Designing a nanobody against a DUF2203 family protein

An arginine on a short strand sat in the middle of the binding site on this target, a DUF2203 family protein from a Chloroflexota bacterium. Helices lay to one side of it and a loop to the other. Every structure here was computed, and every effect on binding is a prediction rather than a measurement.

Target sequence: MDAANETLPEAREILTVLAEHRLELIRLRDRLLELQNGDDAGGGGEALGRRDVAVADEKRLRLRMQGIIDQMQASVARLEELSITLRDIQTGLIDFPALVAGRQICLCWRLGEDQIEWWHELSEGFGGRRRLSELE

Starting nanobody: QVKLEESGGGLVQAGRSLRLSCAASEHLNLSYKLGWFRQAPGKERESVAVIYGNGSSTSYADSVKGRFTISRDNAKKTLYLQMNSLKPEDTAVYYCAAGNLVTLDDPSWGQGTQVTVSS

The predicted pose of the binder on its target:
């Protein structure tokens, strides 16, 4: 219990950055789609050089998106090193493995919560979680 | 990109067991979630079981809890679904899927394997 709570400051930082990265990926994808559609629907008198610029812009966006994806994958790996399983980036939902009387359960925590106060069975998720005080 | 291939389906009597396998074309990193879905005739595809990360976190549909177990073997790049105490209601085409928690890509899907449970 104390070990899991001790990881929360780092987990909060990682989950916050993951959520920010996801929002940036969405923005970049939307810009990429605009470039693809805008160029095809472009104005009259389209110059040959505009096509080359659009291709270069698409490449830059894709490289930026891949860089963000690489950083996010490293963040997930860091969570797993801390014995944290990521379930959802948008809500910042994570699980910690725990043993109670030789049975495996999950400690459940979501970004915005204070200390770890919830658990659920391995077969359940956020909707089935119960307070740790009930575990006794 | 990732190719998935299901196997292990077939015809089985109610109350018996089957084990489905899903082979992936490549290793899937920890940002993947893997799952089994099913589609009965005339119905929409529904989630059966999902496994996250290195396998310590799972979720199941209420209709299969206690009867089905999802697991993965990273060395074999294989996802499994152990289906016990099968019921006629479990009759469906079963699909495995791999989604990435990080990217915005649509999930990869297998072609499906038929499971038919006779009474």
């Amino acid at each position: 219990m104390d070990a899991a709570n001790e990881t929360l400051p780092e987990a909060r930082e990682i989950l916050t950055v993951l959520a920010e990265h996801r929002l940036e990926l969405i923005r970049l994808r939307d810009r990429l789609l605009e470039l693809q559609n805008g160029d095809d629907a472009g104005g009259g008198g389209e110059a040959l050089g505009r096509r080359d610029v659009a291709v270069a812009d698409e490449k830059r966006l894709r490289l930026r998106m891949q860089g963000i994806i690489d950083q996010m994958q490293a963040s997930v790996a860091r969570l797993e090193e801390l014995s944290i399983t990521l379930r959802d980036i948008q809500t910042g939902l994570i699980d910690f493995p725990a043993l109670v009387a030789g049975r495996q359960i999950c400690l459940c925590w979501r970004l915005g919560e204070d200390q770890i106060e919830w658990w659920h069975e391995l077969s359940e998720g956020f909707g089935g979680r119960r307070r740790l005080s009930e575990l006794e | 990109q990732v190719k998935l291939e299901e196997s292990g389906g077939g015809l089985v009597q109610a109350g018996r067991s089957l084990r489905l396998s899903c082979a992936a074309s490549e290793h899937l990193n920890l940002s993947y979630k893997l799952g089994w879905f099913r589609q009965a005739p005339g119905k929409e595809r529904e989630s059966v079981a999902v496994i996250y990360g290195n396998g310590s976190s799972t979720s199941y549909a209420d209709s299969v809890k206690g009867r089905f177990t999802i697991s993965r073997d990273n060395a074999k790049k294989t996802l499994y679904l152990q289906m016990n105490s099968l019921k006629p209601e479990d009759t469906a085409v079963y699909y495995c899927a791999a989604g990435n928690l990080v990217t915005l890509d649509d999930p990869s899907w297998g072609q499906g394997t038929q499971v038919t449970v006779s009474s």

Numbering runs sequentially along each chain, not by an antibody scheme. The binder's CDR2 lay across that arginine, the target's Arg87, while CDR1 met the target's Glu80 and CDR3 reached along the helices. A script chose the replacements, always making them on the best design so far, the incumbent.

Round one made Ser56Thr, Thr58Phe and Ser59Thr in CDR2. Ser56 had hydrogen-bonded to target Thr85 and Thr58 to the backbone of target Leu122, while Ser59 only grazed target Arg87 and Ser123. Predicted binding went up, and all three were carried forward. Thr56 kept its bond, Phe58 rested against Leu122 and bonded to Arg87 through its backbone, and Thr59 also bonded to Arg87. Nonpolar contact and a firmer hold on the arginine plausibly helped, though no replacement could be credited alone.

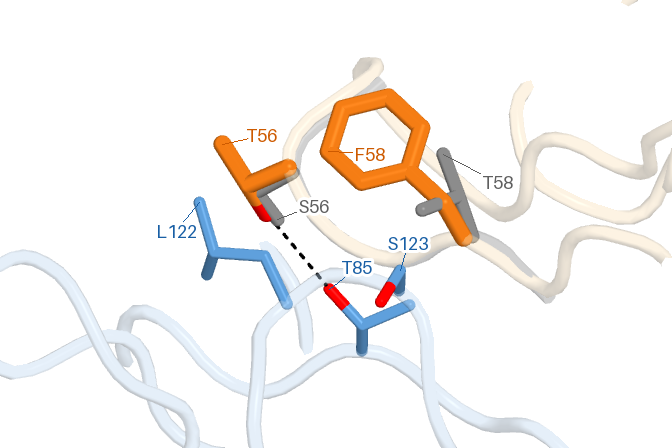
Thr58Phe and Ser56Thr near target Thr85, Leu122 and Ser123, with old side chains gray, new ones orange and target residues blue. Here and below, any dashes link polar atoms that lie close in one sampled model; only those that persist from model to model count as bonds in the text.

Round two tried Asn54Phe and Phe58Val. Asn54 had hydrogen-bonded to target Glu80 through both side chain and backbone, and Phe58 had covered target Leu122. Next to the incumbent, the variant was predicted to bind far worse. It could not be placed reliably. Phenylalanine has no side-chain donor for a carboxylate and valine has little reach, so either could have contributed.

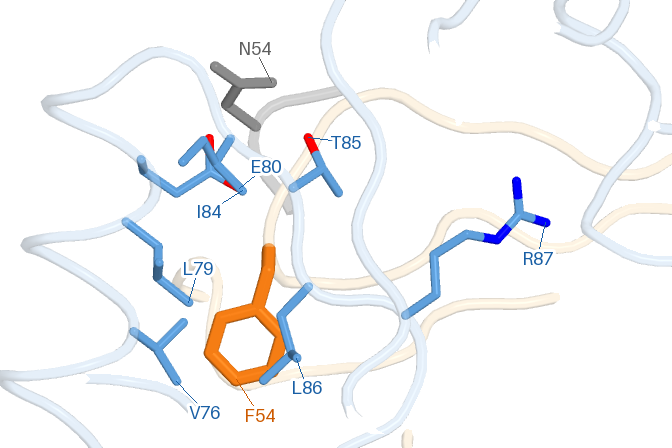
Asn54Phe overlaid on the incumbent's pose, near target Glu80, Thr85 and Arg87.

Round three combined Gly53Asn, Leu101Tyr and Leu104Phe. Gly53 had skimmed target Glu80 and Thr85, Leu101 had touched target Leu86, and Leu104 had nestled among target Leu25, Ile26 and Arg29. Judged against the incumbent, the set greatly diminished predicted binding. No dependable pose emerged. Every side chain grew, so crowding was a reasonable guess.

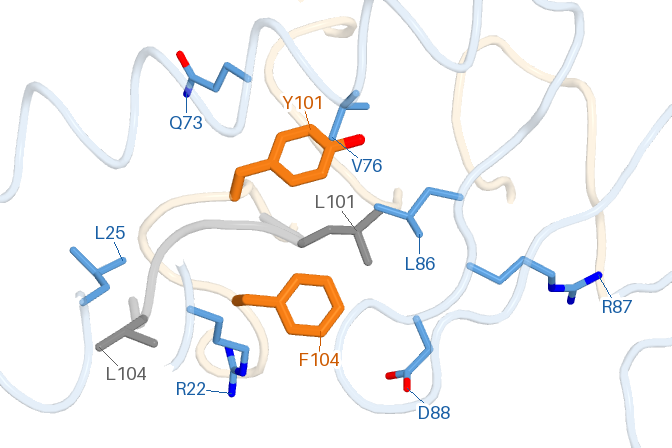
Leu104Phe and Leu101Tyr overlaid on the incumbent's pose, near target Arg22, Leu25, Leu86 and Arg87.

Next came Asn29Ser and Leu104Ile. Asn29 had just brushed target Gln73, and Leu104 occupied its helical patch. The pair was predicted to hurt binding badly, and the model settled on no convincing complex. Isoleucine branches closer to the backbone than leucine, which may have spoiled the fit.

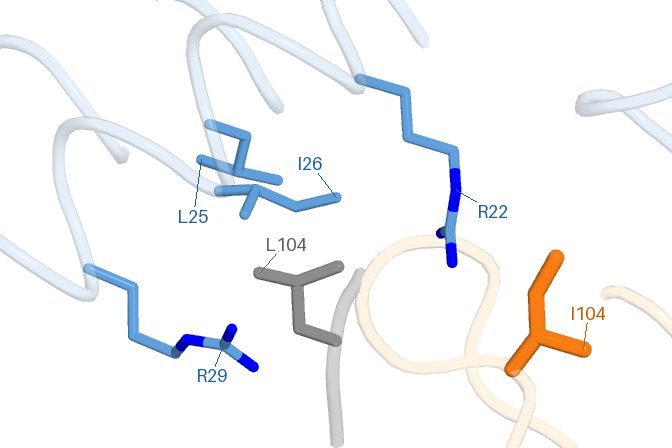
Leu104Ile overlaid on the incumbent's pose, near target Arg22, Leu25, Ile26 and Arg29.

Round five made Leu30Ser, Tyr52Asp and Ser57Gly. Leu30 had leaned on target Glu80 and Tyr52 on target Arg87, while Ser57 touched target Thr85 and bonded to Arg87 and target Asp95. Predicted binding fell sharply. Ser30 gained a hydrogen bond to Glu80 and Asp52 a salt bridge to Arg87, but the pose shifted, Gly57 made little contact, and the binder's Asn54 let go of Glu80. The attractive new pairings apparently did not repay those losses.

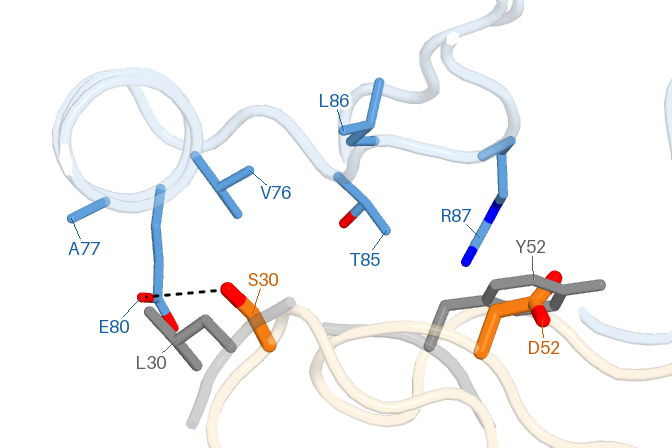
Leu30Ser and Tyr52Asp near target Glu80, Thr85 and Arg87.

Round six paired Tyr52Asp and Ser57Gly with Thr59Ser. All three original residues had contacted target Arg87. This variant was expected to bind far more weakly than the incumbent. Its position was uncertain, perhaps because so much support around the arginine was removed at once.

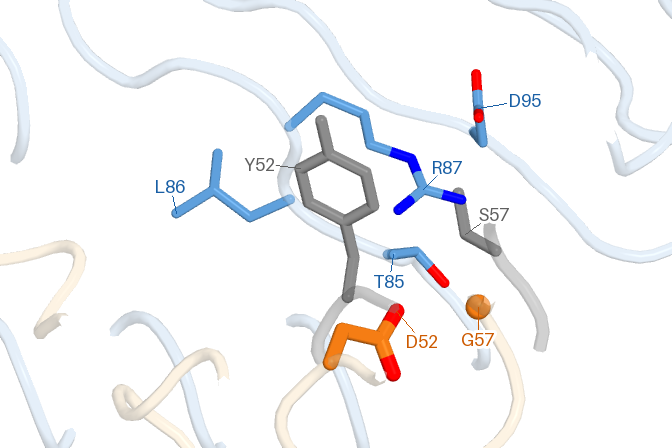
Tyr52Asp and Ser57Gly near target Thr85, Arg87 and Asp95.

Round seven tried Ser31Leu and Gly53Tyr. Ser31 had lightly touched target Gln73 and Val76, and Gly53 lay at the edge of target Glu80 and Thr85. Against the incumbent, these conferred much poorer predicted binding, with no trustworthy pose. Light contact need not mean spare room, and the larger side chains may not have fitted.

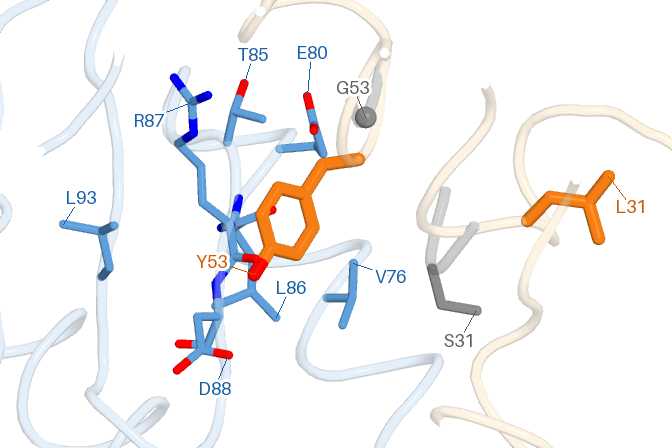
Gly53Tyr and Ser31Leu overlaid on the incumbent's pose, near target Val76, Glu80 and Thr85.

Then came Leu30Pro and Thr56Gly. Leu30 had rested on target Glu80, and Thr56 had bonded to target Thr85. The pair helped predicted binding, and both were carried forward. Pro30 kept the Glu80 contact, while Gly56 gave up its bond. Elsewhere the binder's Ser57 settled against target Asp95, and its Val102 regained a contact with target Ile69 lost in round one. Proline may have steadied CDR1, or glycine eased the CDR2 turn; the contacts alone did not explain the gain.

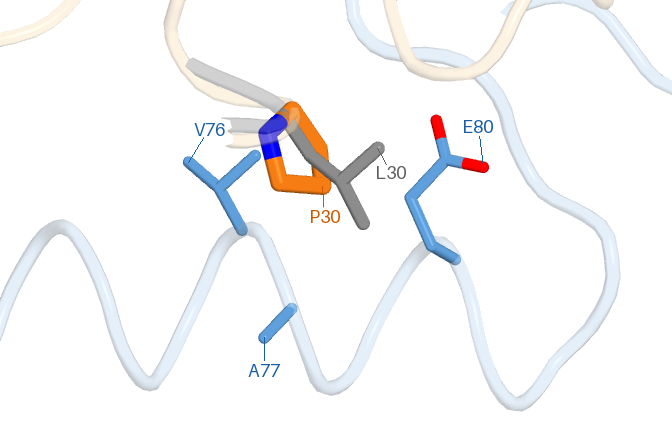
Leu30Pro near target Val76, Ala77 and Glu80.

Round nine made Ser31Tyr and Gly56Asn. Ser31 had grazed target Gln73 and Val76, and Gly56 target Thr85 and Cys106. Computed binding dropped steeply. The nanobody took a different pose, with Tyr31 against target Arg29 and Met65 and Asn56 lacking any consistent partner. Possibly the ring could not be accommodated in the original arrangement.

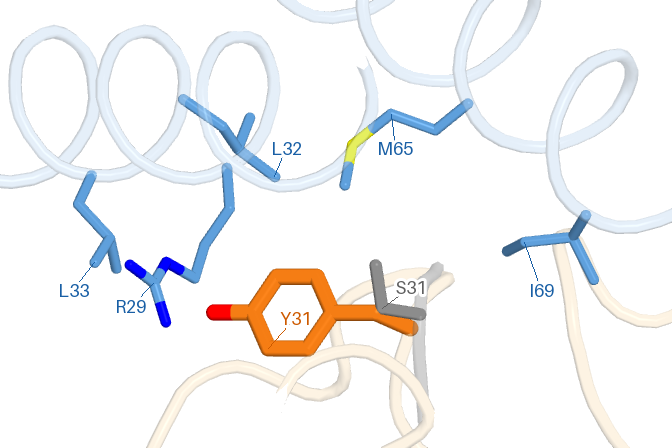
Ser31Tyr near target Arg29, Met65 and Ile69, with the incumbent overlaid on the new pose.

Round ten tried Pro30Asp and Leu101Val. Pro30 had touched target Glu80, and Leu101 by now touched target Leu86 and Arg87. Beside the incumbent, the variant was modelled as a far weaker binder, and its placement was unreliable. Aspartate could have been repelled by Glu80, and valine may have been too short to reach the strand.

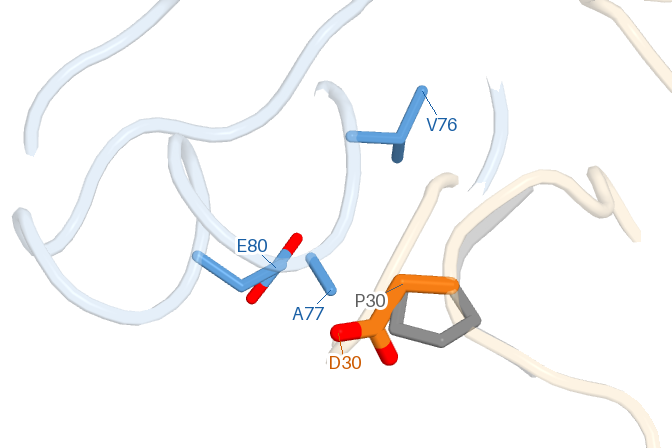
Pro30Asp overlaid on the incumbent's pose, near target Val76, Ala77 and Glu80.

Round eleven made Ser31Asn and Phe58Thr. Ser31 had been skimming target Gln73 and Val76, while Phe58 contacted target Leu122 and Arg87. Relative to the incumbent, they diminished predicted binding. Asn31 met Gln73 and Thr58 recovered its original bond to the Leu122 backbone, but binder residues 58 and 59 lost their bonds to Arg87, and Asn54 its backbone bond to target Glu80. The phenyl ring may have helped seat the whole loop.

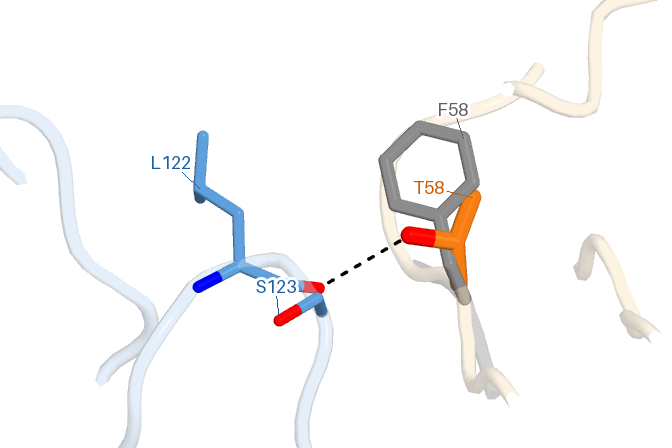
Phe58Thr near target Leu122 and Ser123.

The twelfth round brought Asn29Ser and Leu101Gln. Asn29 had brushed target Gln73, and Leu101 had lain against target Leu86 and Arg87. They were predicted to help binding, and both were carried forward. Ser29 stayed peripheral, but Gln101 bonded to the backbone of target Arg87 and Ile89. The binder's Lys33 gained a salt bridge to target Asp88, although its Ser57 lost a bond to Arg87. An amide suits exposed backbone, making glutamine the likelier contributor. Serine's acceptance here also pointed toward Leu104Ile as the trouble in round four.

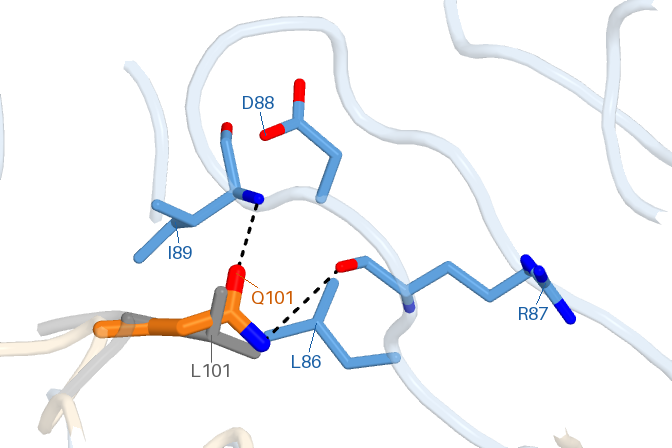
Leu101Gln near target Leu86, Arg87, Asp88 and Ile89.

Round thirteen made Gly56Thr and Thr59Ser. Gly56 had scarcely touched target Thr85 and Cys106, while Thr59 bonded to target Arg87. Predicted binding stayed about the same, so the incumbent remained. Thr56 bonded to Thr85 again, and Ser59 lost the Arg87 bond as the binder's Ser57 regained one. The changes may have cancelled, or each may have mattered little.

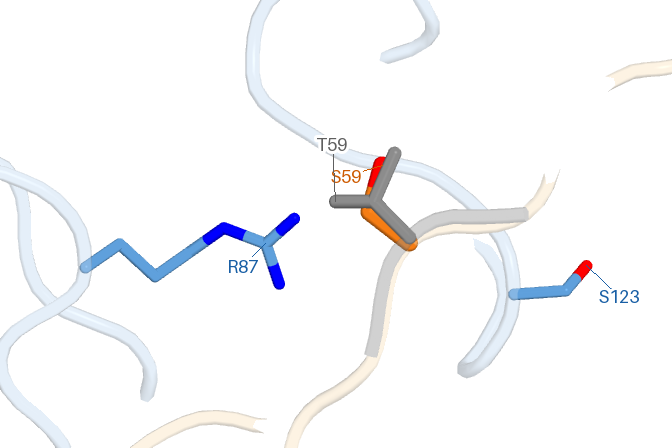
Thr59Ser near target Arg87 and Ser123.

Round fourteen combined Pro30Val, Tyr52Trp and Leu104Phe. The old residues had touched target Glu80, Arg87 and the Leu25 patch, respectively. Next to the incumbent, predicted binding was far worse. All three kept those partners, with Val30 adding target Ala77 and Trp52 target Thr85. However, the binder's Lys33 lost its salt bridge and Asn54 loosened on Glu80. The larger rings may have pushed neighboring contacts apart.

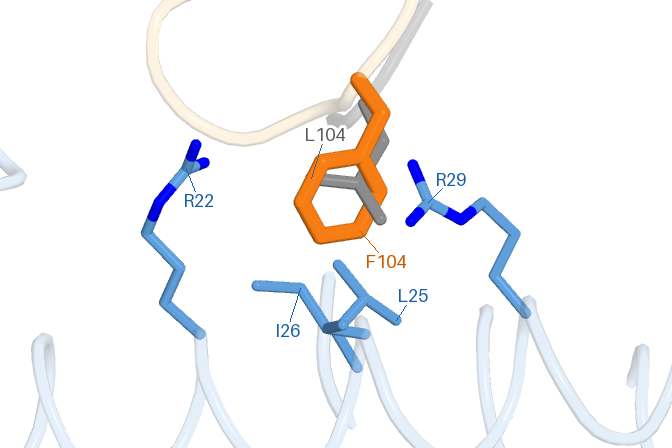
Leu104Phe near target Arg22, Leu25, Ile26 and Arg29.

Round fifteen tried Tyr52Val and Gly53Phe. Tyr52 had lain against target Arg87, and Gly53 close to target Glu80, Thr85 and Leu86. Judged against the incumbent, the pair greatly reduced expected binding. Val52 touched Thr85 and Arg87, but Phe53 found no stable partner, and the binder's Asn54 and Phe58 lost backbone bonds to the target. As with asparagine and tyrosine earlier, a side chain at 53 may have distorted the turn, though it was never tested alone.

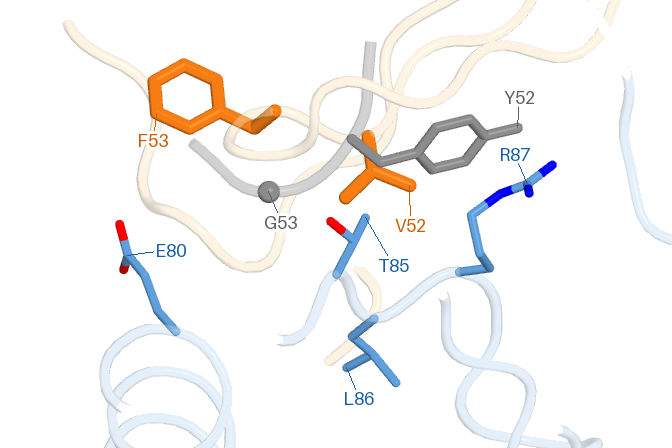
Tyr52Val and Gly53Phe near target Glu80, Thr85, Leu86 and Arg87.

Next up were Gly56Asp and Phe58Tyr. Gly56 had been near target Thr85, and Phe58 against target Leu122 with a backbone bond to target Arg87. They hurt predicted binding. Asp56 made only faint contact, while Tyr58 touched Leu122 and target Ser123 and moved its backbone bond to Leu122. The binder's Asn54 and Gln101 also lost bonds to target Glu80 and Arg87. The added hydroxyl or the unpaired charge could have been responsible.

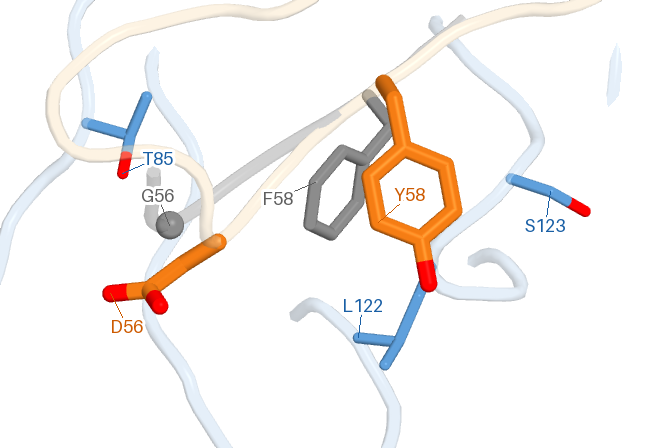
Phe58Tyr and Gly56Asp near target Thr85, Leu122 and Ser123.

Round seventeen made Ser57Ala and Gln101Tyr. Ser57 had bonded to target Asp95, and Gln101 to the backbone of target Arg87 and Ile89. Modelled binding went down a long way. Ala57 kept its neighbors but not the bond, and Tyr101 engaged target Leu86 instead. The binder's Lys33 salt bridge and its Tyr60 backbone bond to target Ser123 disappeared. A ring probably could not substitute for the amide, and the missing serine hydroxyl may have added to the cost.

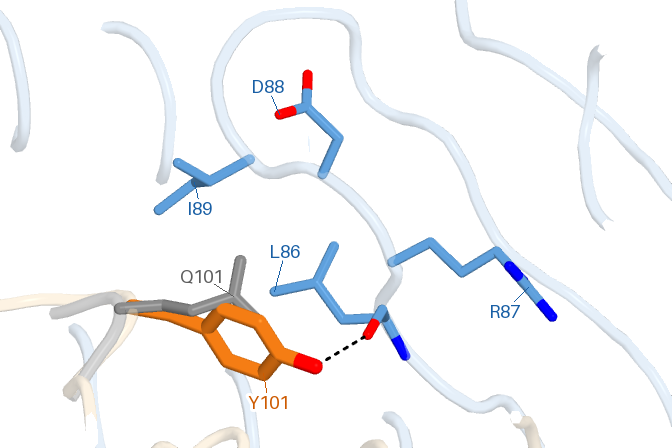
Gln101Tyr near target Leu86, Arg87, Asp88 and Ile89.

Round eighteen tried Tyr52Thr, Asn54Phe and Ser57Ala. The old residues had engaged target Arg87, Glu80 and Asp95, respectively. Compared with the incumbent, the variant was predicted to bind worse. Thr52 bonded to Arg87 and the target Leu86 backbone, and Ala57 to Arg87 through its backbone. But Phe54 hardly reached Glu80, and the binder's Phe58 left target Leu122. Extra bonds at the center seemingly did not offset losses on the flanks.

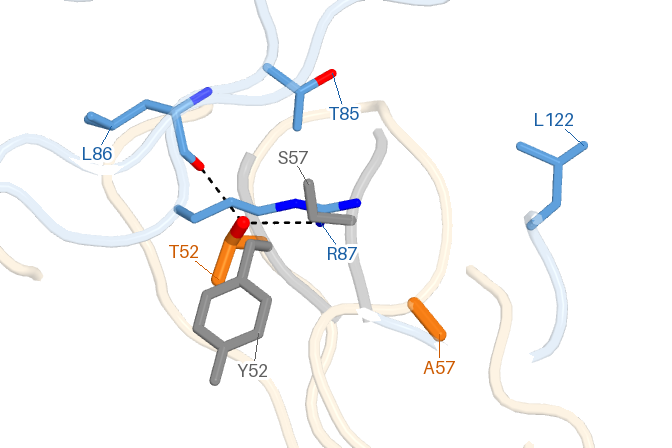
Ser57Ala and Tyr52Thr near target Thr85, Leu86, Arg87 and Leu122, with the incumbent overlaid on the new pose.

The best design overall came from round twelve and carried Asn29Ser, Leu30Pro, Ser56Gly, Thr58Phe, Ser59Thr and Leu101Gln. It was predicted to bind far better than the start, with a confidently modelled interface.

Final nanobody: QVKLEESGGGLVQAGRSLRLSCAASEHLSPSYKLGWFRQAPGKERESVAVIYGNGGSFTYADSVKGRFTISRDNAKKTLYLQMNSLKPEDTAVYYCAAGNQVTLDDPSWGQGTQVTVSS

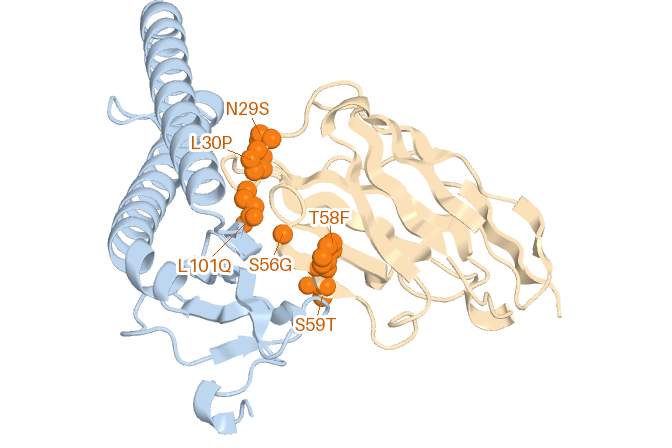
The whole final complex, with the target pale blue, the binder pale orange and side chains that differ from the start as orange spheres.

The predictions favored a binder that surrounded target Arg87 while holding both flanks. At the center, that meant Tyr52 against the arginine, small hydroxyl side chains at binder positions 57 and 59 for target Asp95 and Arg87, Gln101 for the exposed backbone, and Lys33 opposite target Asp88. On one flank, Phe58 covered target Leu122 and Tyr60 paired with the backbone of target Ser123. On the other, Asn54 and Pro30 met target Glu80, Val102 and Thr103 lay along that helix, and Leu104 fitted among target Leu25, Ile26 and Arg29.

The predictions disfavored variants with a side chain at binder position 53, bulk at 31, a ring at 54 or 101, a substitute for Tyr52 or Leu104, or a new aspartate at 30, 52 or 56. Since replacements always came in groups, these are patterns rather than isolated effects. Overall, the predictions favored keeping CDR2 seated across the strand over gaining a single salt bridge or a larger contact at its expense.